Client: The target is holo-[acyl-carrier-protein] synthase from unclassified Gemmatimonadota, possibly one domain of it: MGTIGVGIDVVPVERVQEMLDRHGDRVLKRLFTPGELARATDLAHQALHLAGRLAAKEAAYKALSADGADLGIGWQSIEVERLADGRPQLVLHGPALARFRALGASRCHVSLSHDGGVAAAIVLIE

The starting nanobody, numbered sequentially, is: QVQLVESGGGLVQVGGSLRLSCVVSGSISRSDFMGWYRQAPGKRREMVADIIFRSILEYAGSVKGRFTISRDNAKKTSYLQMNNVKPEDTGVYYCRLSSFGTYWGQGTQVTVSS

Folding the sequences together gives this model.
């Protein structure tokens, strides 16, 4: 199996901080699953952690829509979890999972990084 | 450089409608935030409506149900449809883009008259 799709996205941490300041927790509940919010415990770096997860969700969306299809995939259909060793993992639900299966994909990889006030993510599906 | 140009402001009667437009010069992403803010005389600039991450729409409570924000990514344009306007809607309306930095337009005056 070769690469089926790849996506990359970058999210400025300041944009996420602004979102938190202007819209509060209400917007978070529309972007993140309850599980994702329950695991977000580092308040000192909240905007940074959330920016990484948002970048991962968007990168995953791009990877799933690599053929240009408009998929209608919601933000909570792509969940970011942490493995026991701290590495990120994607869990796909609903329309995202359906698209993943329709593409004949079997693996989904994610890598996160941040520097200079920007969080970045790359997602590869194969 | 990113520039934002508002249009569509003016005088509108109470209960009437007005549509504001904001054209962005430069590159934009579907995940950039686009919004409308307003400032009444003697007041702080306040959020009216925001589009967050492609499709999440947020409105100030005072305009919810009356105003609608939308965007046309092909035209790099944000719209604010103002229906059933009230005197308290009077002010200067500013377009805002949040990307790698925050950008504002020069503002367009909306005046609601009885």
């Amino acid at each position: 199996m070769g690469t089926i799709g790849v996506g990359i996205d970058v999210v400025p941490v300041e944009r996420v901080q602004e979102m938190l300041d202007r819209h509060g927790d209400r917007v978070l509940k529309r972007l993140f699953t309850p599980g994702e919010l329950a695991r977000a415990t580092d308040l000192a770096h909240q905007a940074l952690h959330l920016a990484g997860r948002l970048a991962a969700k968007e990168a995953a969306y791009k990877a799933l829509s690599a053929d240009g299809a408009d998929l209608g995939i919601g933000w909570q259909s792509i969940e970011v979890e942490r493995l026991a060793d701290g590495r990120p993992q994607l869990v796909l639900h609903g329309p995202a999972l359906a698209r993943f299966r329709a593409l004949g994909a079997s693996r989904c990889h994610v890598s996160l990084s941040h520097d200079g006030g920007v969080a970045a993510a790359i997602v590869l599906i194969e | 450089q990113v520039q934002l140009v508002e249009s569509g402001g003016g005088l509108v009667q109470v209960g009437g409608s007005l549509r504001l437009s904001c054209v962005v010069s430069g590159s934009i992403s579907r995940s950039d935030f686009m919004g409308w803010y307003r400032q009444a005389p003697g007041k702080r600039r306040e959020m009216v409506a925001d589009i967050i991450f492609r499709s999440i729409l947020e409105y100030a409570g005072s305009v919810k149900g009356r105003f609608t924000i939308s965007r046309d990514n092909a035209k790099k344009t944000s719209y604010l449809q103002m229906n059933n306007v009230k005197p308290e809607d009077t002010g200067v309306y500013y377009c805002r883009l949040s990307s790698f930095g925050t950008y504002w337009g020069q503002g367009t005056q909306v005046t609601v008259s009885s």

Consultant: All structures and effects here are predicted, with no binding measurements behind them.

Client: Briefly: F100->L in the binder's CDR3, and binding?

Consultant: No real effect is predicted. F100 rests on target P12, which the smaller leucine only grazes, while binder R54 gains packing against target E58. The starting design remains the parent.

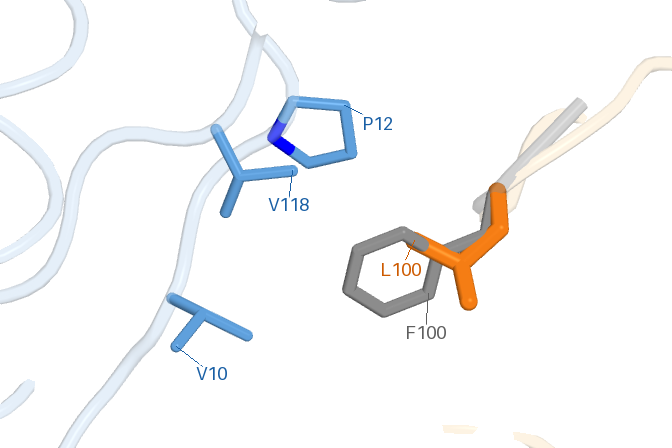
F100->L near target V10, P12 and V118, with the old side chain gray, the new one orange and target residues blue. Each close-up shows one of several predicted models, with close polar atoms joined by dashes; the text goes by what most predictions agree on, which may be fewer bonds.

Client: Does D50->Y in CDR2 impair binding to the target?

Consultant: Yes, predicted binding is impaired. D50 lies against target H23 and hydrogen-bonds to it. The variant has no reliable pose, so it is only an inference that a bulky, neutral ring fits poorly there.

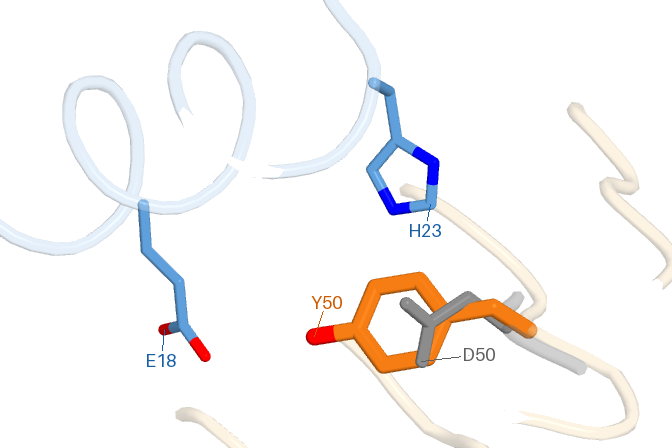
D50->Y near target E18 and H23.

Client: Does T102->S in CDR3 render the binder less effective?

Consultant: No, it is predicted to be about equally effective. T102 just brushes target E18 and serine makes no lasting contact, so the missing methyl probably contributes little.

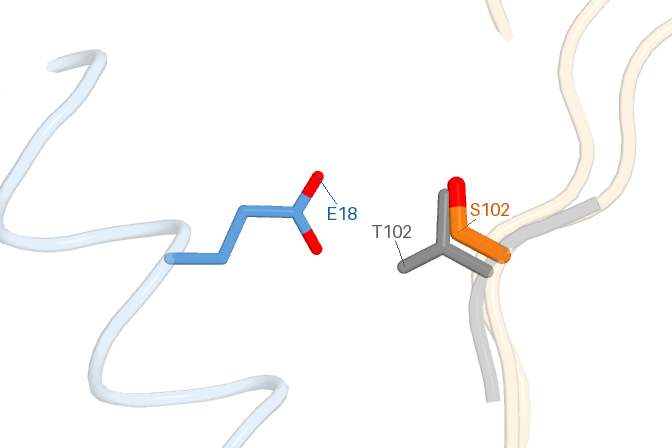
T102->S near target E18.

Client: Briefly: L57->F in CDR2, and binding?

Consultant: Essentially unchanged in the prediction. Position 57 hydrogen-bonds to target R30 through its backbone, which either residue can supply. New hydrogen bonds from binder R54 to the target's I73 backbone and binder S55 to target W75 bring no clear benefit.

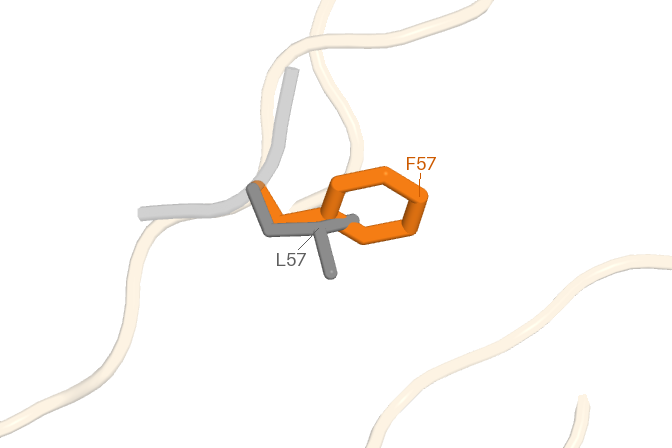
L57->F, with no target residue close enough to draw.

Client: Does S31->T + F53->Y, in CDR1 and CDR2, impair binding?

Consultant: No, it improves predicted binding, and this variant becomes the parent. Position 31 trades a backbone hydrogen bond to target R15 for packing on target E58 and W75. Y53 keeps phenylalanine's contacts with the target's hydrophobic M19, L31, L54 and W75, and adds a hydrogen bond to R15. Binder R30 also gains a salt bridge to target E58 and packs on target Y61. Neither change can take the credit alone.

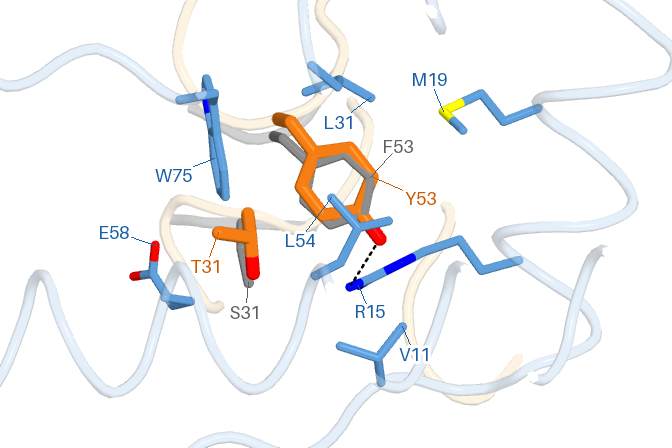
S31->T + F53->Y among target V11, R15, M19, L31, L54, E58 and W75.

Client: Does F33->N + F100->L, in CDR1 and CDR3, render the binder less effective?

Consultant: Yes, less effective by prediction. F33 covers target R15 and M19, whereas asparagine hardly reaches R15. In this parent F100 spans target V10, P12 and V118, and leucine keeps only P12. Thinner packing at both sites may be the cause.

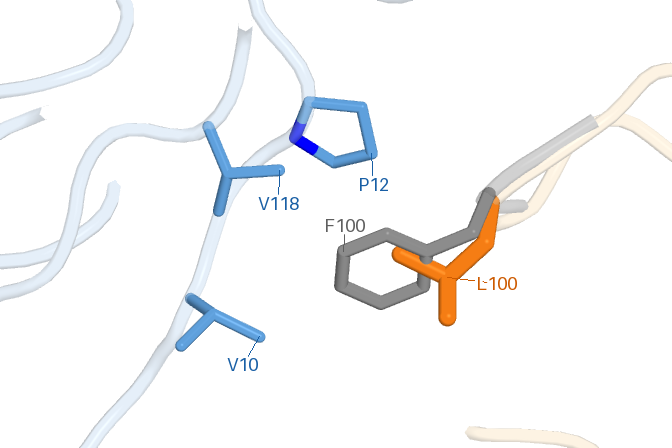
The F100->L change near target V10, P12 and V118.

Client: Briefly: I56->W in CDR2, and binding?

Consultant: It is predicted to impair it severely. I56 nestles against target V27, R30 and L31. Tryptophan is perhaps too large for that spot, though the variant cannot be placed with confidence.

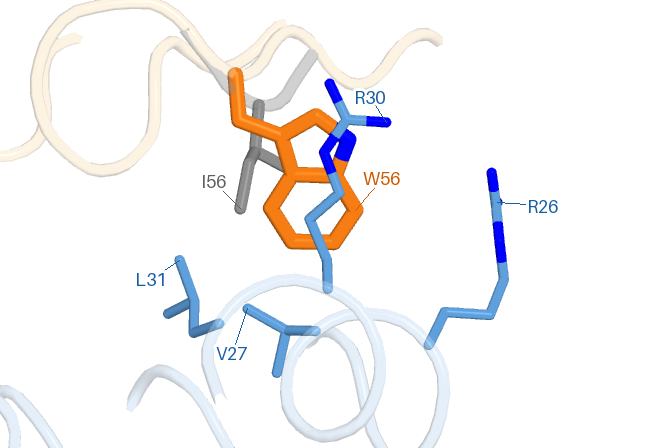
I56->W near target R26, V27, R30 and L31.

Client: Does D50->N + Y53->F impair binding?

Consultant: Yes, computed binding is impaired. The pair removes the charge from target H23's partner and the hydroxyl that bonds to target R15. With no trustworthy pose, I cannot say which loss matters.

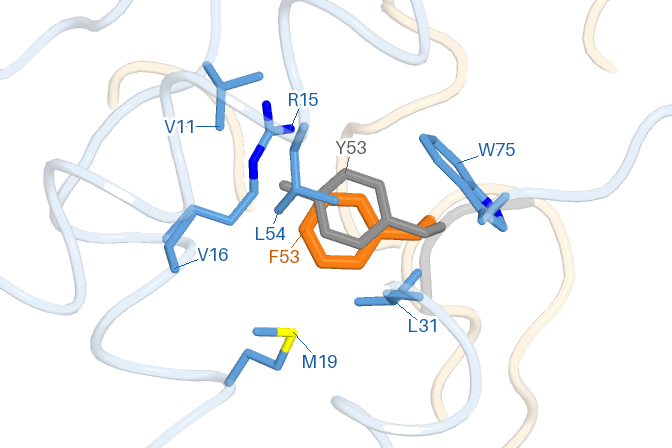
The Y53->F change among target V11, R15, V16, M19, L31, L54 and W75.

Client: Does Y53->S + F100->Y render the binder less effective?

Consultant: Yes, far less effective in the prediction, and the pose is uncertain. Serine is too short to replace a ring on the target's M19, L31, L54 and W75 patch, while tyrosine adds a polar group to the residue covering target V10, P12 and V118. Either could hurt.

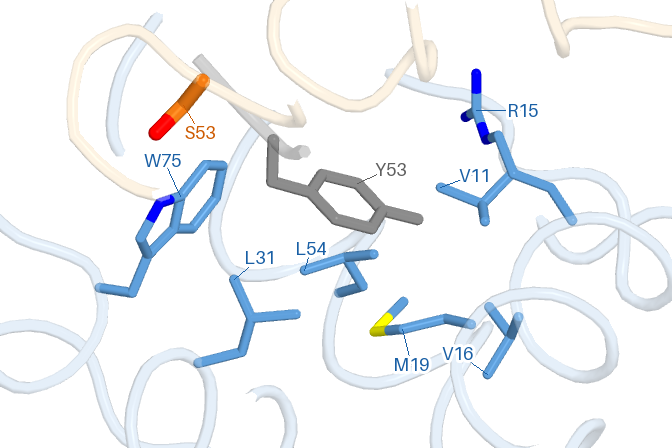
The Y53->S change among target V11, R15, V16, M19, L31, L54 and W75.

Client: Briefly: Y53->A + F100->G, and binding?

Consultant: A large predicted loss, with no dependable pose. Both rings go, presumably leaving those same hydrophobic target patches uncovered.

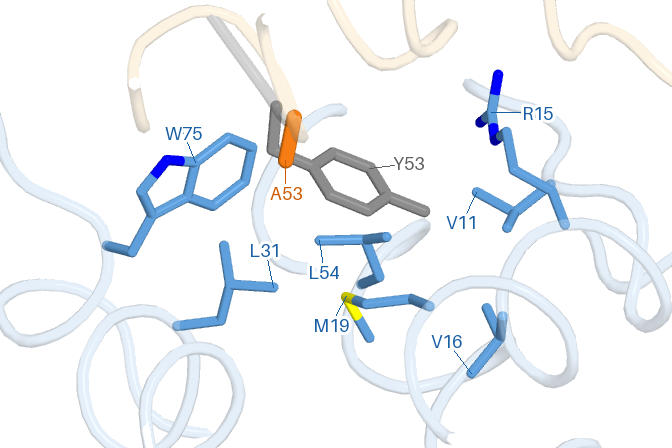
The Y53->A change among target V11, R15, V16, M19, L31, L54 and W75.

Client: Does F33->P + D50->S impair binding?

Consultant: Yes, predicted binding is badly impaired. The ring on target R15 and M19 and the carboxylate beside target H23 are both removed, and proline may distort CDR1. No convincing pose emerges to separate these explanations.

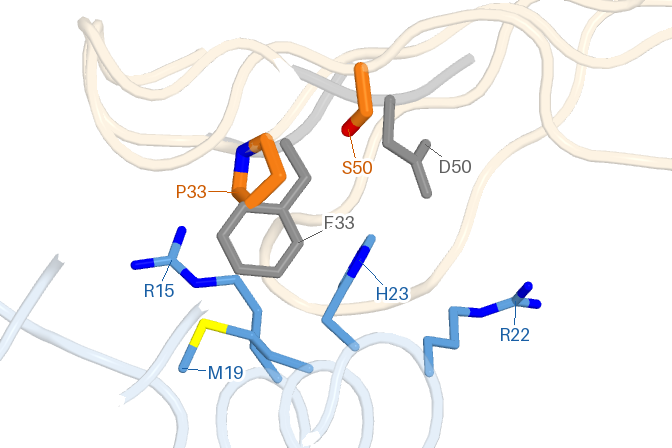
F33->P + D50->S near target R15, M19, R22 and H23.

Client: Does F33->N alone render the binder less effective?

Consultant: No, about equally effective as modelled, although asparagine only skims target R15 and M19. The ring seems dispensable here, so the earlier loss with F33->N + F100->L points to the leucine or the combination in this parent.

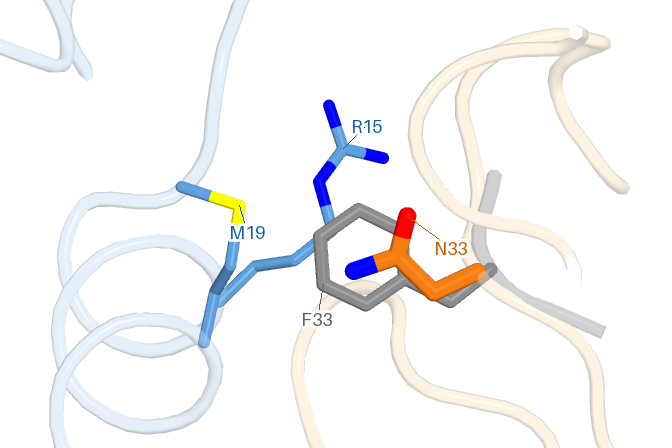
F33->N near target R15 and M19.

Client: Briefly: Y53->F + F100->N, and binding?

Consultant: It impairs predicted binding. F53 keeps the hydrophobic contacts, packs on target R15 instead of bonding to it, and adds a backbone hydrogen bond to target W75. Polar N100 gives up the packing on target V10, P12 and V118, scarcely reaching P12 and R15. Binder R30 also loses its salt bridge to target E58. The lost CDR3 packing is a plausible cause, but is not isolated.

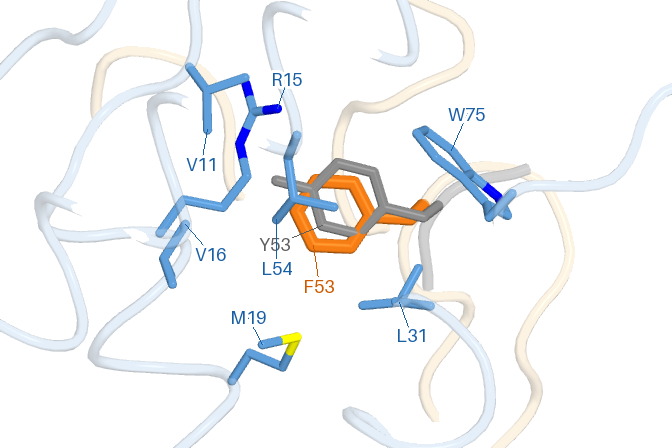
The Y53->F change among target V11, R15, V16, M19, L31, L54 and W75.

Client: Does Y53->F + R54->N, both in CDR2, impair binding?

Consultant: No, it greatly improves predicted binding, and this is the new parent. F53 packs on target R15, V16, M19, L31 and L54, with a backbone hydrogen bond to W75. Binder R54 gives up its salt bridge to target E58 and its packing on target Y61 and W75, and asparagine makes no stable contact.

Meanwhile, binder S29 gains a hydrogen bond to target D9, and binder R30 gains packing and a backbone hydrogen bond with target E58. Binder Y37 leaves target R22. Removing an arginine that competes for target E58 may let CDR1 settle in, but that is an inference from a paired change.

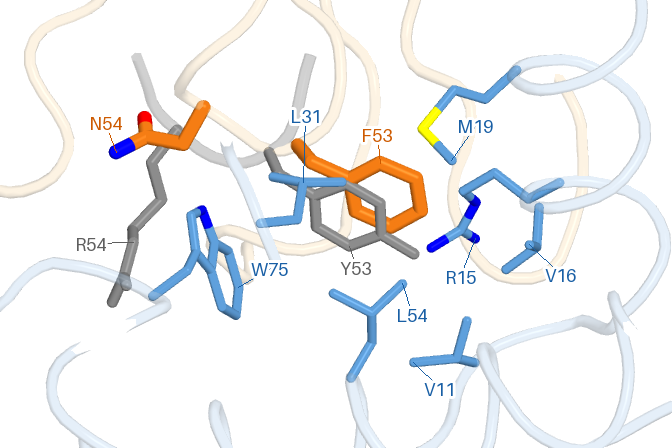
Y53->F + R54->N among target V11, R15, V16, M19, L31, L54 and W75.

Client: Does E58->Y, in the binder's own CDR2, render it less effective?

Consultant: Yes, it is expected to be much less effective. This glutamate forms a salt bridge with target R22 and a hydrogen bond with target H23. Tyrosine merely lies against H23, and the backbone bonds from binder R30 to target E58 and binder S55 to target R30 vanish too. The acid seems to anchor this side of the interface.

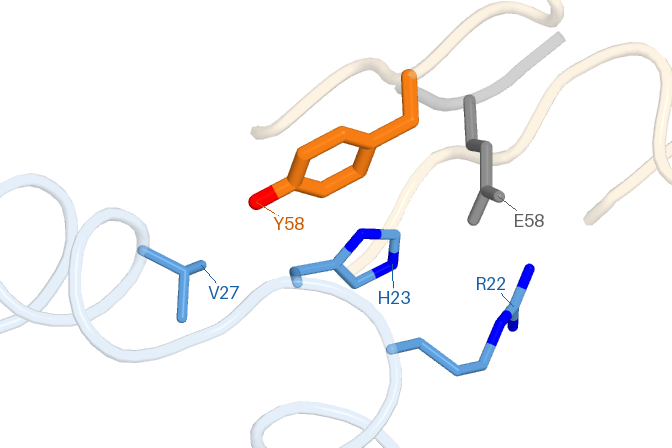
Binder E58->Y near target R22, H23 and V27.

Client: Briefly: F53->L, and binding?

Consultant: Predicted binding falls sharply. Leucine still touches target M19, L31 and L54 and packs on W75, but loses R15 and V16. The backbone bonds from binder R30 to target E58 and binder S99 to target R15 also go. Hydrophobicity alone is apparently not enough; the site seems to need a ring's reach.

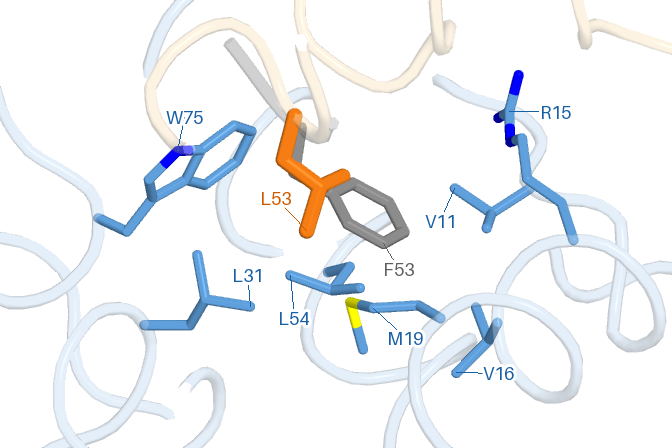
F53->L among target V11, R15, V16, M19, L31, L54 and W75.

Client: Does S29->L + I52->L, in CDR1 and CDR2, impair binding?

Consultant: Yes, heavily, according to the prediction. Leucine cannot make S29's hydrogen bond to target D9, and binder T31 loses its bond to D9 as well. L52 keeps target M19 but drops H23. A greasy side chain beside an aspartate looks unfavorable, though either change may contribute.

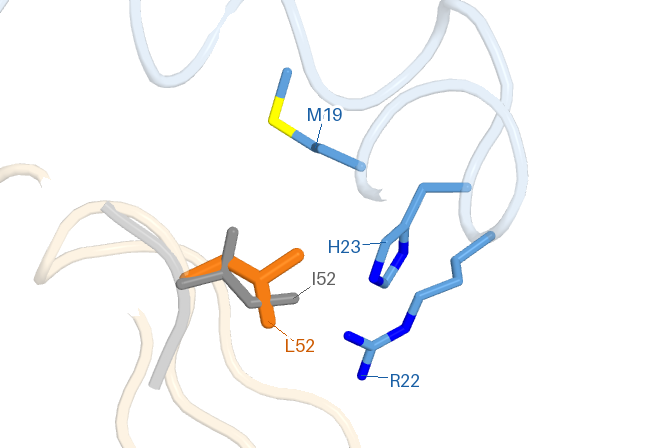
The I52->L change near target M19, R22 and H23.

Client: Does D50->E render the binder less effective?

Consultant: Yes, less effective as computed. In this parent D50 forms a salt bridge with target R22, and glutamate keeps it, so the local contact doesn't explain the loss. The extra length may nudge the binder, since binder F53 leaves target R15 and binder R30 loses its backbone bond to target E58.

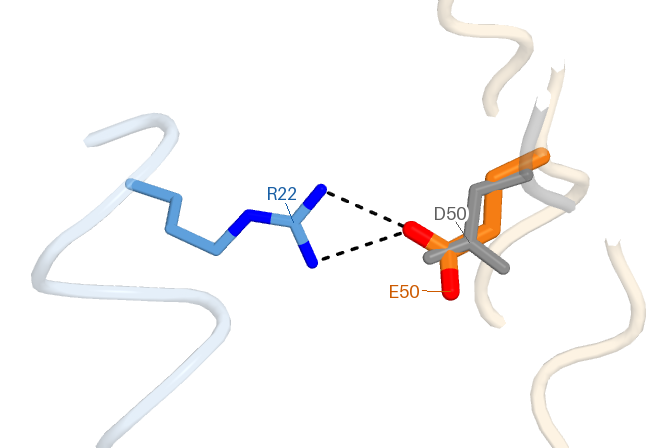
D50->E near target R22.

Client: Briefly: F100->L on this parent, and binding?

Consultant: It improves predicted binding, and is carried forward. Here F100 packs only on target V10, while leucine reaches both V10 and V118. Binder I56 also gains target M19, although binder D50 comes close to the like-charged target E18. The same change is neutral in the starting design and part of a loss alongside F33->N, so its value probably depends on how the rest of the binder seats CDR3.

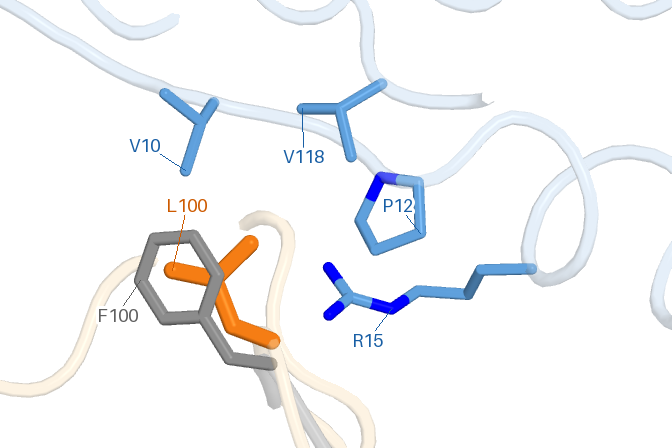
F100->L near target V10, P12, R15 and V118.

Client: Which design is best overall?

Consultant: That last variant, with a confidently modelled interface and far better predicted binding than the start. It carries S31->T + R54->N + F100->L, with position 53 back at phenylalanine.

Its sequence is: QVQLVESGGGLVQVGGSLRLSCVVSGSISRTDFMGWYRQAPGKRREMVADIIFNSILEYAGSVKGRFTISRDNAKKTSYLQMNNVKPEDTGVYYCRLSSLGTYWGQGTQVTVSS

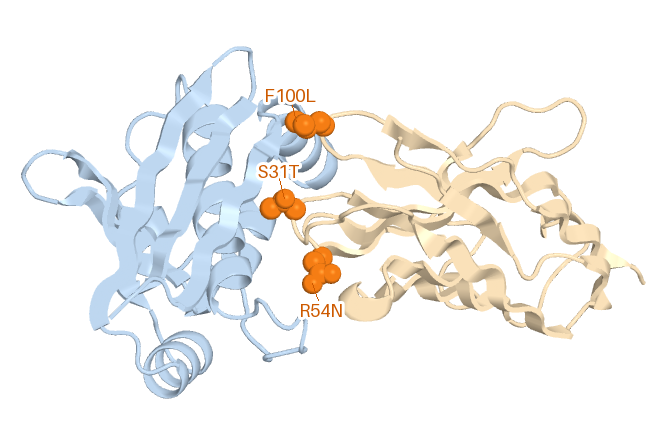
The final complex, with the target pale blue, the binder pale orange and side chains that differ from the start as orange spheres.

Client: What does this target want from a binder?

Consultant: The predictions favor an aromatic ring at binder position 53, against target R15, V16, M19, L31 and L54. Around it they favor compact hydrophobics: I52 and I56 on the target's M19 surface, and, in this pose, L100 on target V10 and V118.

On one flank they favor acids, binder D50 and E58, facing target R22 and H23. On the other, the small hydroxyl-bearing S29 and T31 bond to target D9, while binder R30 engages target E58, Y61 and W75, and binder D32 pairs with target R15. Asparagine at 54 accompanies the largest gain, and binder positions 33, 57 and 102 tolerate the single changes tried.

The predictions argue against shrinking the ring at 53, putting tryptophan at 56, losing the acid at binder 58, or replacing D50, even with glutamate. Less certainly, because the evidence comes from paired changes, they disfavor leucine at 29 and polar or tiny residues at 100.